A nanobody against a Trichoderma NIPSNAP domain-containing protein

The starting design is a nanobody (VHH) that lies across a helical patch and neighbouring loops of a NIPSNAP domain-containing protein from Trichoderma. All structures and binding outcomes here are computed predictions, with no experimental measurements behind them.

Target sequence: MKFQTLAPVLSSTVAIFTHAATAQKTICAGTTGEWFSMAVYPQIHNATYDSTFDMGYYSQQQMPWIYSLFKPFGMTGYTITTLGLDAPYSTLTLMYFPTAEQFEEALAAHGDEIFARVPLFSSEYPPHYIGQVYNITV

Starting nanobody: EVQLVESGGGLVQPGRSLTLSCAASGFTIDNYNLGWYRQAPGKQRELVAAIFKKTPVYADSVKGRFTISRDNAKNSIYLQMNSLRPEDTALYYCAAHDYRSGTEPYWGQGTQVTVSS

The two are predicted to dock like this:
């Protein structure tokens, strides 16, 4: 015996689920007048020494953790950039803030624990520089 | 001249303990990040433990067995190694990084630790 079933037509308005939140992440970082903290990780290869850097740990563990610590201080986003094998640095990270003071406050609150973790992923400690975005062209 | 001199290595049986020492001269360790690294034959040098100010970090393979410490008054760092295993066999180096400059670290010459029956 076959039942002919009328499939219930449920409201299609509920089926319009969007991923809108994912489309807008991070596009506000790096705007004109924003400040950044630049960390560059030395790349040293000579006859007696080879530096090391673990991008997997850095990108998947360290930087997401730093972001969670710094976001309450106004951090708007960050970038991790690999540099060429002949460059004096292997990795460049920019962390963006509306003001330099916000970064300084974040670093005062969390810098010691952040620097303590550096040996877990890098043989080299990164020099840091602060700068301000002069302009952006799109 | 800057020197880091490791001592306290040797041959020990599995399950035993060793304490490594690293004495610094030519600079004070107060403003340095300090660490112990090890290298087994045919392998890359790897972190064992490091300490920044009062905060230690450890490689997963040694957590709970090894303890790093520093004594700024003696200009020295230490590694207490408990429950030693054959896989801990390596040449152990201490290193000092000036975290403010981004320069190449100072390294010691290494001390050998061999864990075998």

Residues are numbered sequentially along each chain, not by an antibody scheme. CDR2 covers the helical patch: binder F52, T55 and V57 gather around target A116, and binder K53 forms a salt bridge with target D112. Binder L47 and A50 rest against target P119. On the loop side, binder N33, H97 and Y99 surround target Y125, while binder P105 and W107 meet target Y49.

Mutant 1. H97R, in CDR3, leaves predicted binding about level with the starting design, which is the first baseline. Like histidine, arginine hydrogen-bonds to the backbone of target S123 and lies against Y125. It adds a salt bridge to target E124 and the pose shifts, but with no net advantage, so histidine stays.

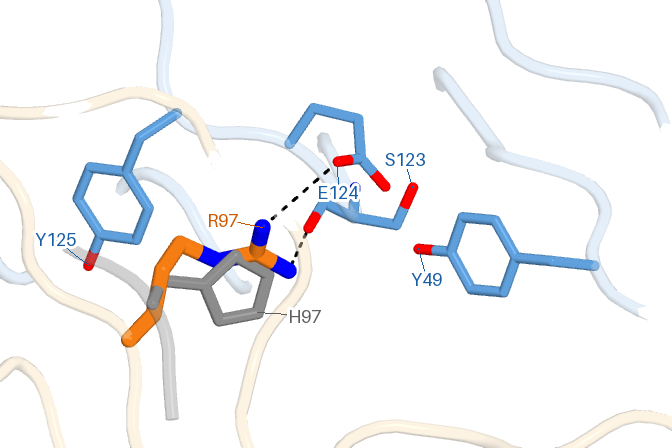
H97R beside target Y49, S123, E124 and Y125, with the old side chain gray, the new one orange and target residues blue. The close-ups each come from a single predicted structure, whose polar contacts are dashed; some don't hold up in repeat predictions, and the text doesn't count them.

Mutant 2. V57L, in CDR2, makes no appreciable difference to the prediction. Valine touches target A116, R117 and L120, whereas leucine touches P119 and L120. The longer side chain seems to exchange one set of contacts for another of similar worth.

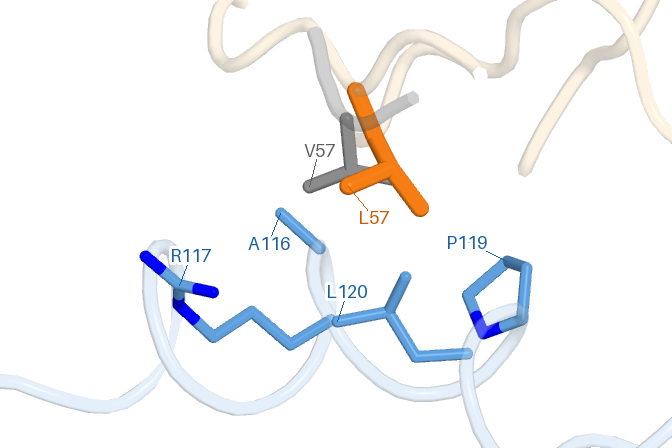
V57L with target A116, R117, P119 and L120.

Mutant 3. N33Q, in CDR1, brings a predicted gain. Asparagine both touches target Y125 and hydrogen-bonds to it. Glutamine, which carries the same amide one methylene farther out, keeps the contact but lacks the bond in this model, so the contacts do not explain the improvement. N33Q enters the baseline.

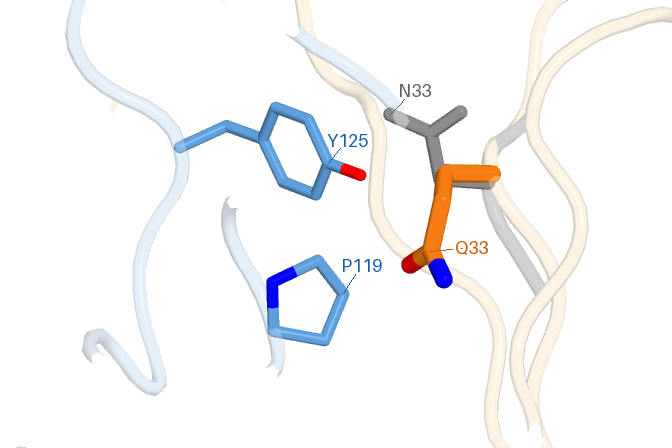
N33Q with target P119 and Y125.

Mutant 4. With T55I, in CDR2, the result is a predicted gain. Threonine meets only target A116, while isoleucine also reaches D112 and E113. Both side chains are β-branched, but isoleucine has an ethyl group in place of the hydroxyl, and it probably covers more of the helix, including the aliphatic portions of the acidic residues. The baseline now carries N33Q and T55I.

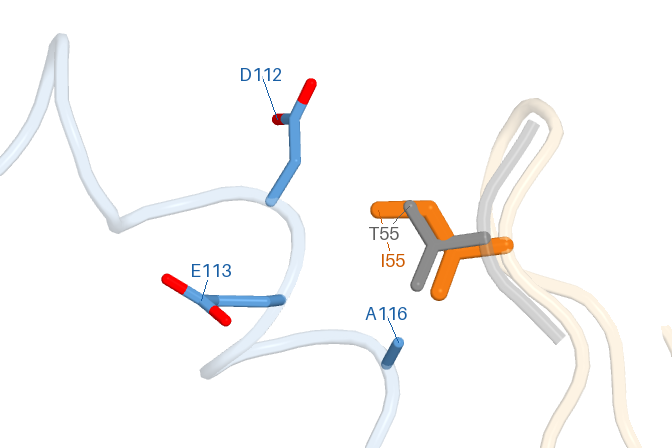
T55I against target D112, E113 and A116.

Mutant 5. F52H, in CDR2, is predicted to be neutral. In the baseline, phenylalanine contacts target D112, F115, A116 and Y125. Histidine gives up Y125 and adds a hydrogen bond to D112. Elsewhere, binder Q33 reaches target P119 and binder E104 leaves target Y49. The new bond may only repay the cost of burying a more polar ring.

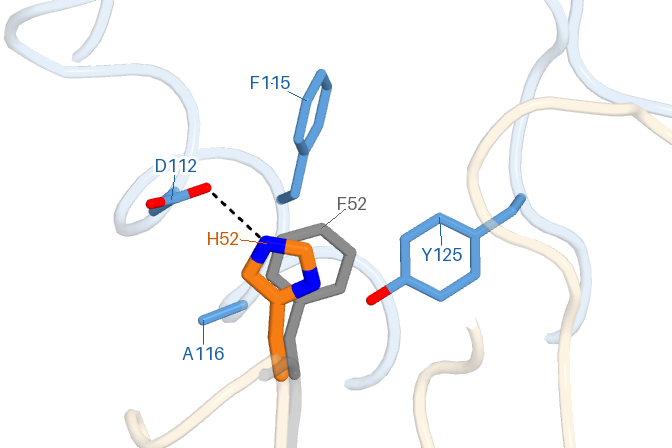
F52H among target D112, F115, A116 and Y125.

Mutant 6. After G102Y, in CDR3, the prediction is essentially unchanged. Glycine only grazes target P42, Y125 and P127, whereas tyrosine lies along Y125, P126 and P127. Aromatic rings often pair well with proline, yet the added contact brings no evident benefit here.

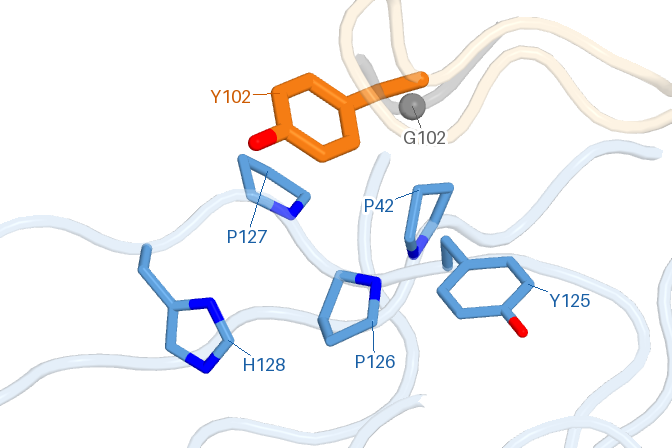
G102Y near target P42, Y125, P126, P127 and H128.

Mutant 7. F52W yields neither a predicted gain nor a loss. Tryptophan keeps phenylalanine's contacts with target D112, F115 and A116, drops Y125 and hydrogen-bonds to D112. Binder Q33 picks up target P119 as binder W107 parts from target Y49. The site appears to accommodate a larger ring without rewarding it.

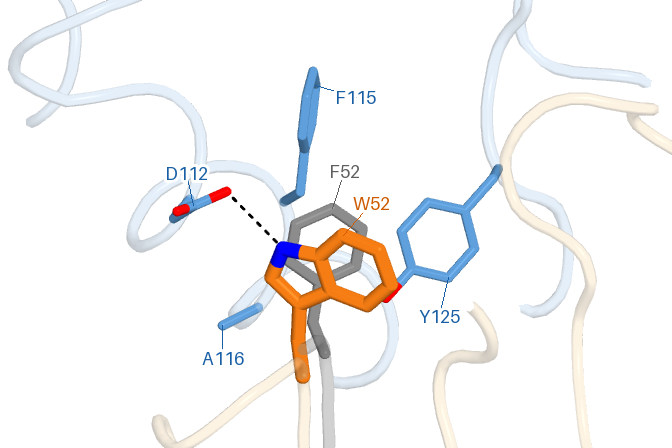
F52W among target D112, F115, A116 and Y125.

Mutant 8. P105K, in CDR3, ranks alongside the baseline. Proline's packing against target Y49 gives way to lysine's hydrogen bonds with Y49 and the S123 backbone, plus a salt bridge to E124. However, binder H97 loses its own bond to that backbone, and binder E104 and W107 lose contact with target Y49. The new interactions plausibly just replace the old.

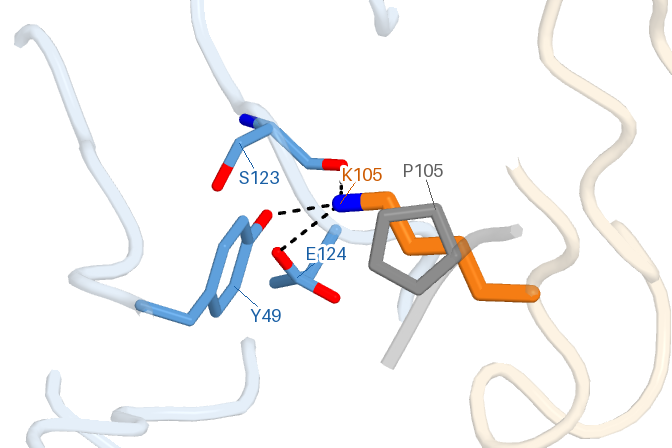
P105K with target Y49, S123 and E124.

Mutant 9. V57W causes a large predicted loss. Valine sits against target A116 and R117, but with tryptophan the complex cannot be modelled reliably, so no new contacts can be assigned. A likely explanation is that the rigid indole is too bulky to fit against the helical surface. Valine is retained.

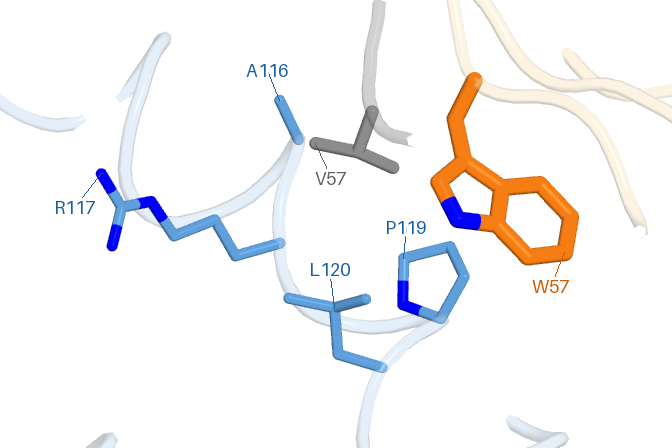
V57W with target A116, R117, P119 and L120.

Mutant 10. Predicted binding holds steady with F52L. Leucine preserves the contacts with target D112, F115 and A116, though not Y125. Binder Y99 now meets target F115, while binder E104 and W107 come away from target Y49. An aromatic ring thus seems dispensable at this position.

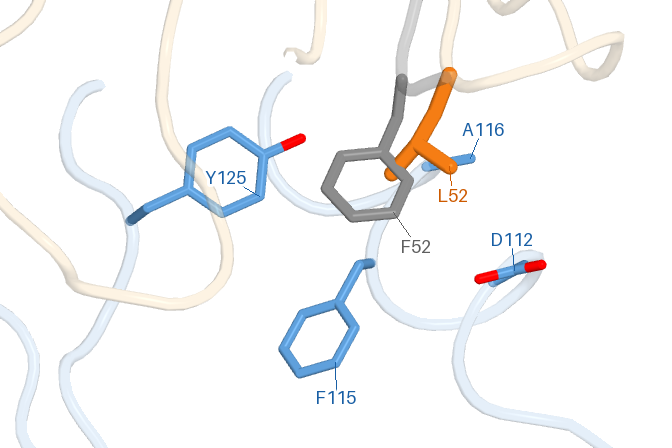
F52L among target D112, F115, A116 and Y125.

Mutant 11. V57I leaves the prediction much as it was. Where valine touches target A116 and R117, isoleucine touches A116, P119 and L120, and binder Y99 gains contact with target F115. As with leucine, one extra carbon appears to fit without adding much.

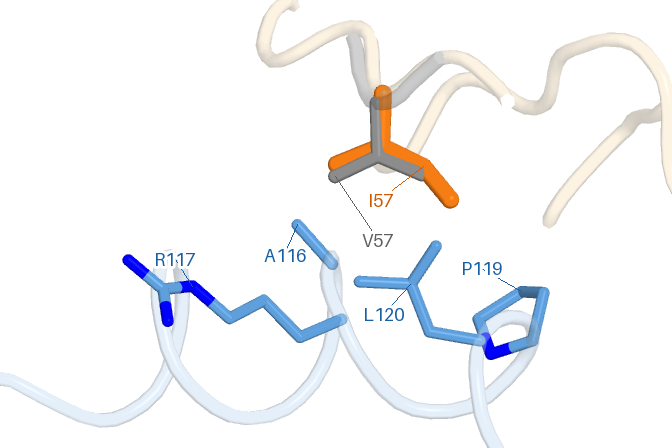
V57I with target A116, R117, P119 and L120.

Mutant 12. T103V, in CDR3, has no clear predicted effect. Threonine and the similarly shaped valine each only brush target E124. Replacing a hydroxyl with a methyl group probably matters little at the fringe of the interface.

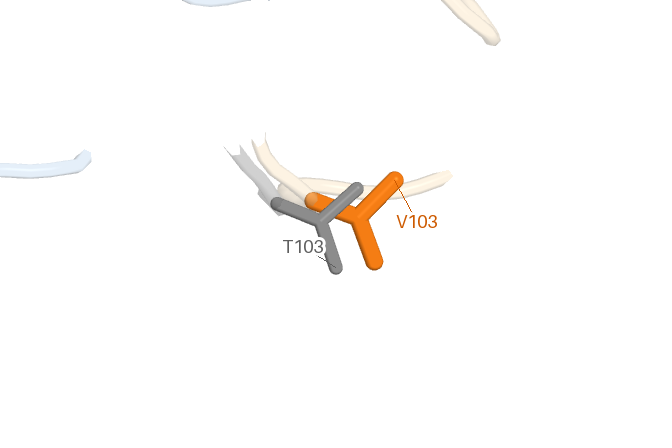
T103V, with no target residue close enough to be drawn.

Mutant 13. For G102V, the prediction is on a par with the baseline. Valine settles against target P42 and P127, which glycine scarcely reaches, and binder Q33 gains contact with target P119. Together with the tyrosine mutant, this suggests that filling the space here contributes little.

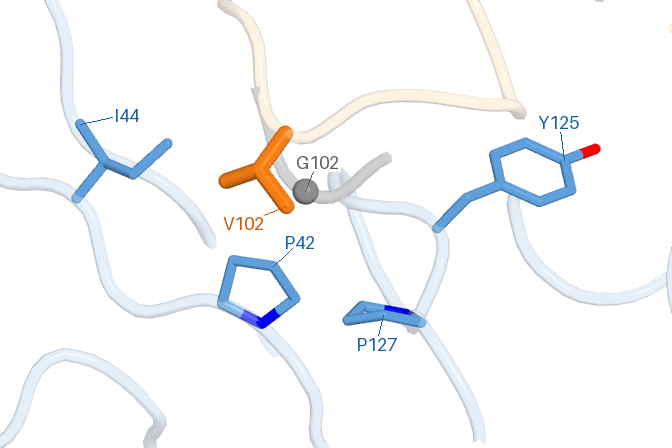
G102V near target P42, I44, Y125 and P127.

Mutant 14. S101T, in CDR3, produces no real change in predicted binding. Serine makes glancing contact with target Y125 and P127, and threonine with P127 alone. The added methyl group apparently finds little to engage, and the baseline still carries only N33Q and T55I.

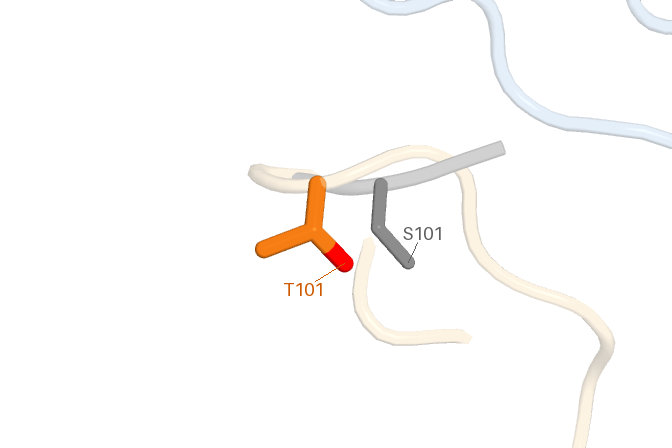
S101T, with no target residue near enough to be shown.

Mutant 15. Y99R, in CDR3, gives a predicted gain. Tyrosine rests on target Y125, whereas arginine forms a salt bridge with target D112 and lies against F115. The pose shifts, bringing binder Q33 onto target F115 and A116, with a hydrogen bond to the A116 backbone. In exchange, binder A50 leaves target P119, binder H97 loses its bond to target S123, and binder E104 leaves target Y49. Arginine's long, positively charged side chain suits an acid beside an aromatic ring, although the benefit may also come from the new pose. Y99R joins the baseline.

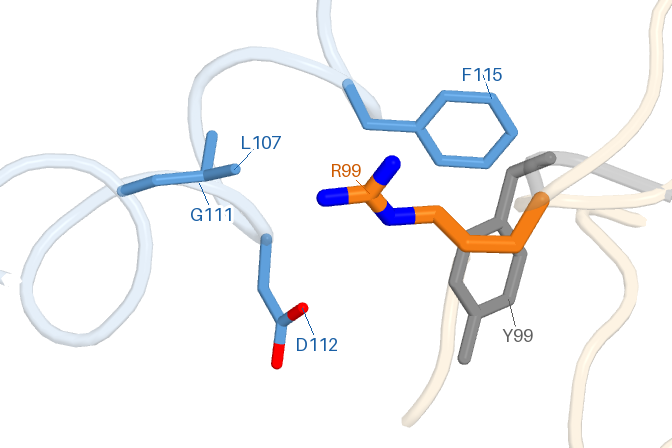
Y99R with target L107, G111, D112 and F115, the old binder laid onto the new pose.

The best design combines N33Q, T55I and Y99R. It shows a large predicted gain over the start, and its interface is modelled with confidence.

Final nanobody: EVQLVESGGGLVQPGRSLTLSCAASGFTIDNYQLGWYRQAPGKQRELVAAIFKKIPVYADSVKGRFTISRDNAKNSIYLQMNSLRPEDTALYYCAAHDRRSGTEPYWGQGTQVTVSS

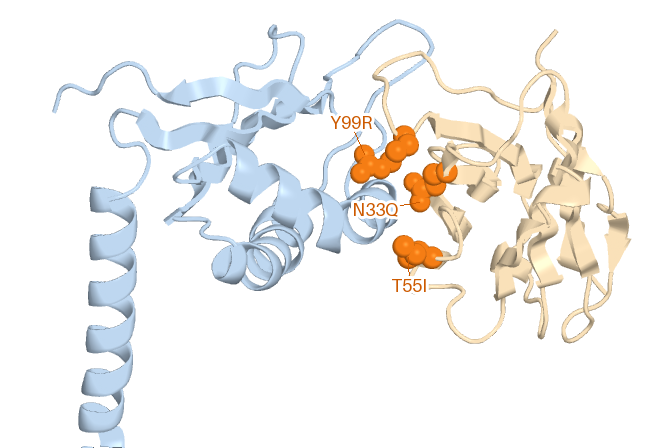
The whole final complex, with the target pale blue, the binder pale orange and the side chains that differ from the start as orange spheres.

The predictions favor a binder that covers the target's helical surface from D112 to L120 while staying in touch with Y125. Positive side chains at binder positions 53 and 99 pair with target D112. Isoleucine is preferred to threonine at binder position 55, over target D112, E113 and A116. Glutamine suits binder position 33, where in the final pose it hydrogen-bonds to both the target A116 backbone and Y125. Binder L47 rests on target P119 and L120, and binder H97 on target Y125.

Binder position 52 covers target D112, F115 and A116, and fares about equally with phenylalanine, histidine, tryptophan or leucine. Position 57 favors a modest aliphatic side chain (valine, leucine or isoleucine), and tryptophan there is the substitution to avoid. The substitutions tried at binder positions 101, 102, 103 and 105 offer no predicted advantage, and neither do salt bridges to target E124, so an added contact is not by itself a reason to expect tighter binding.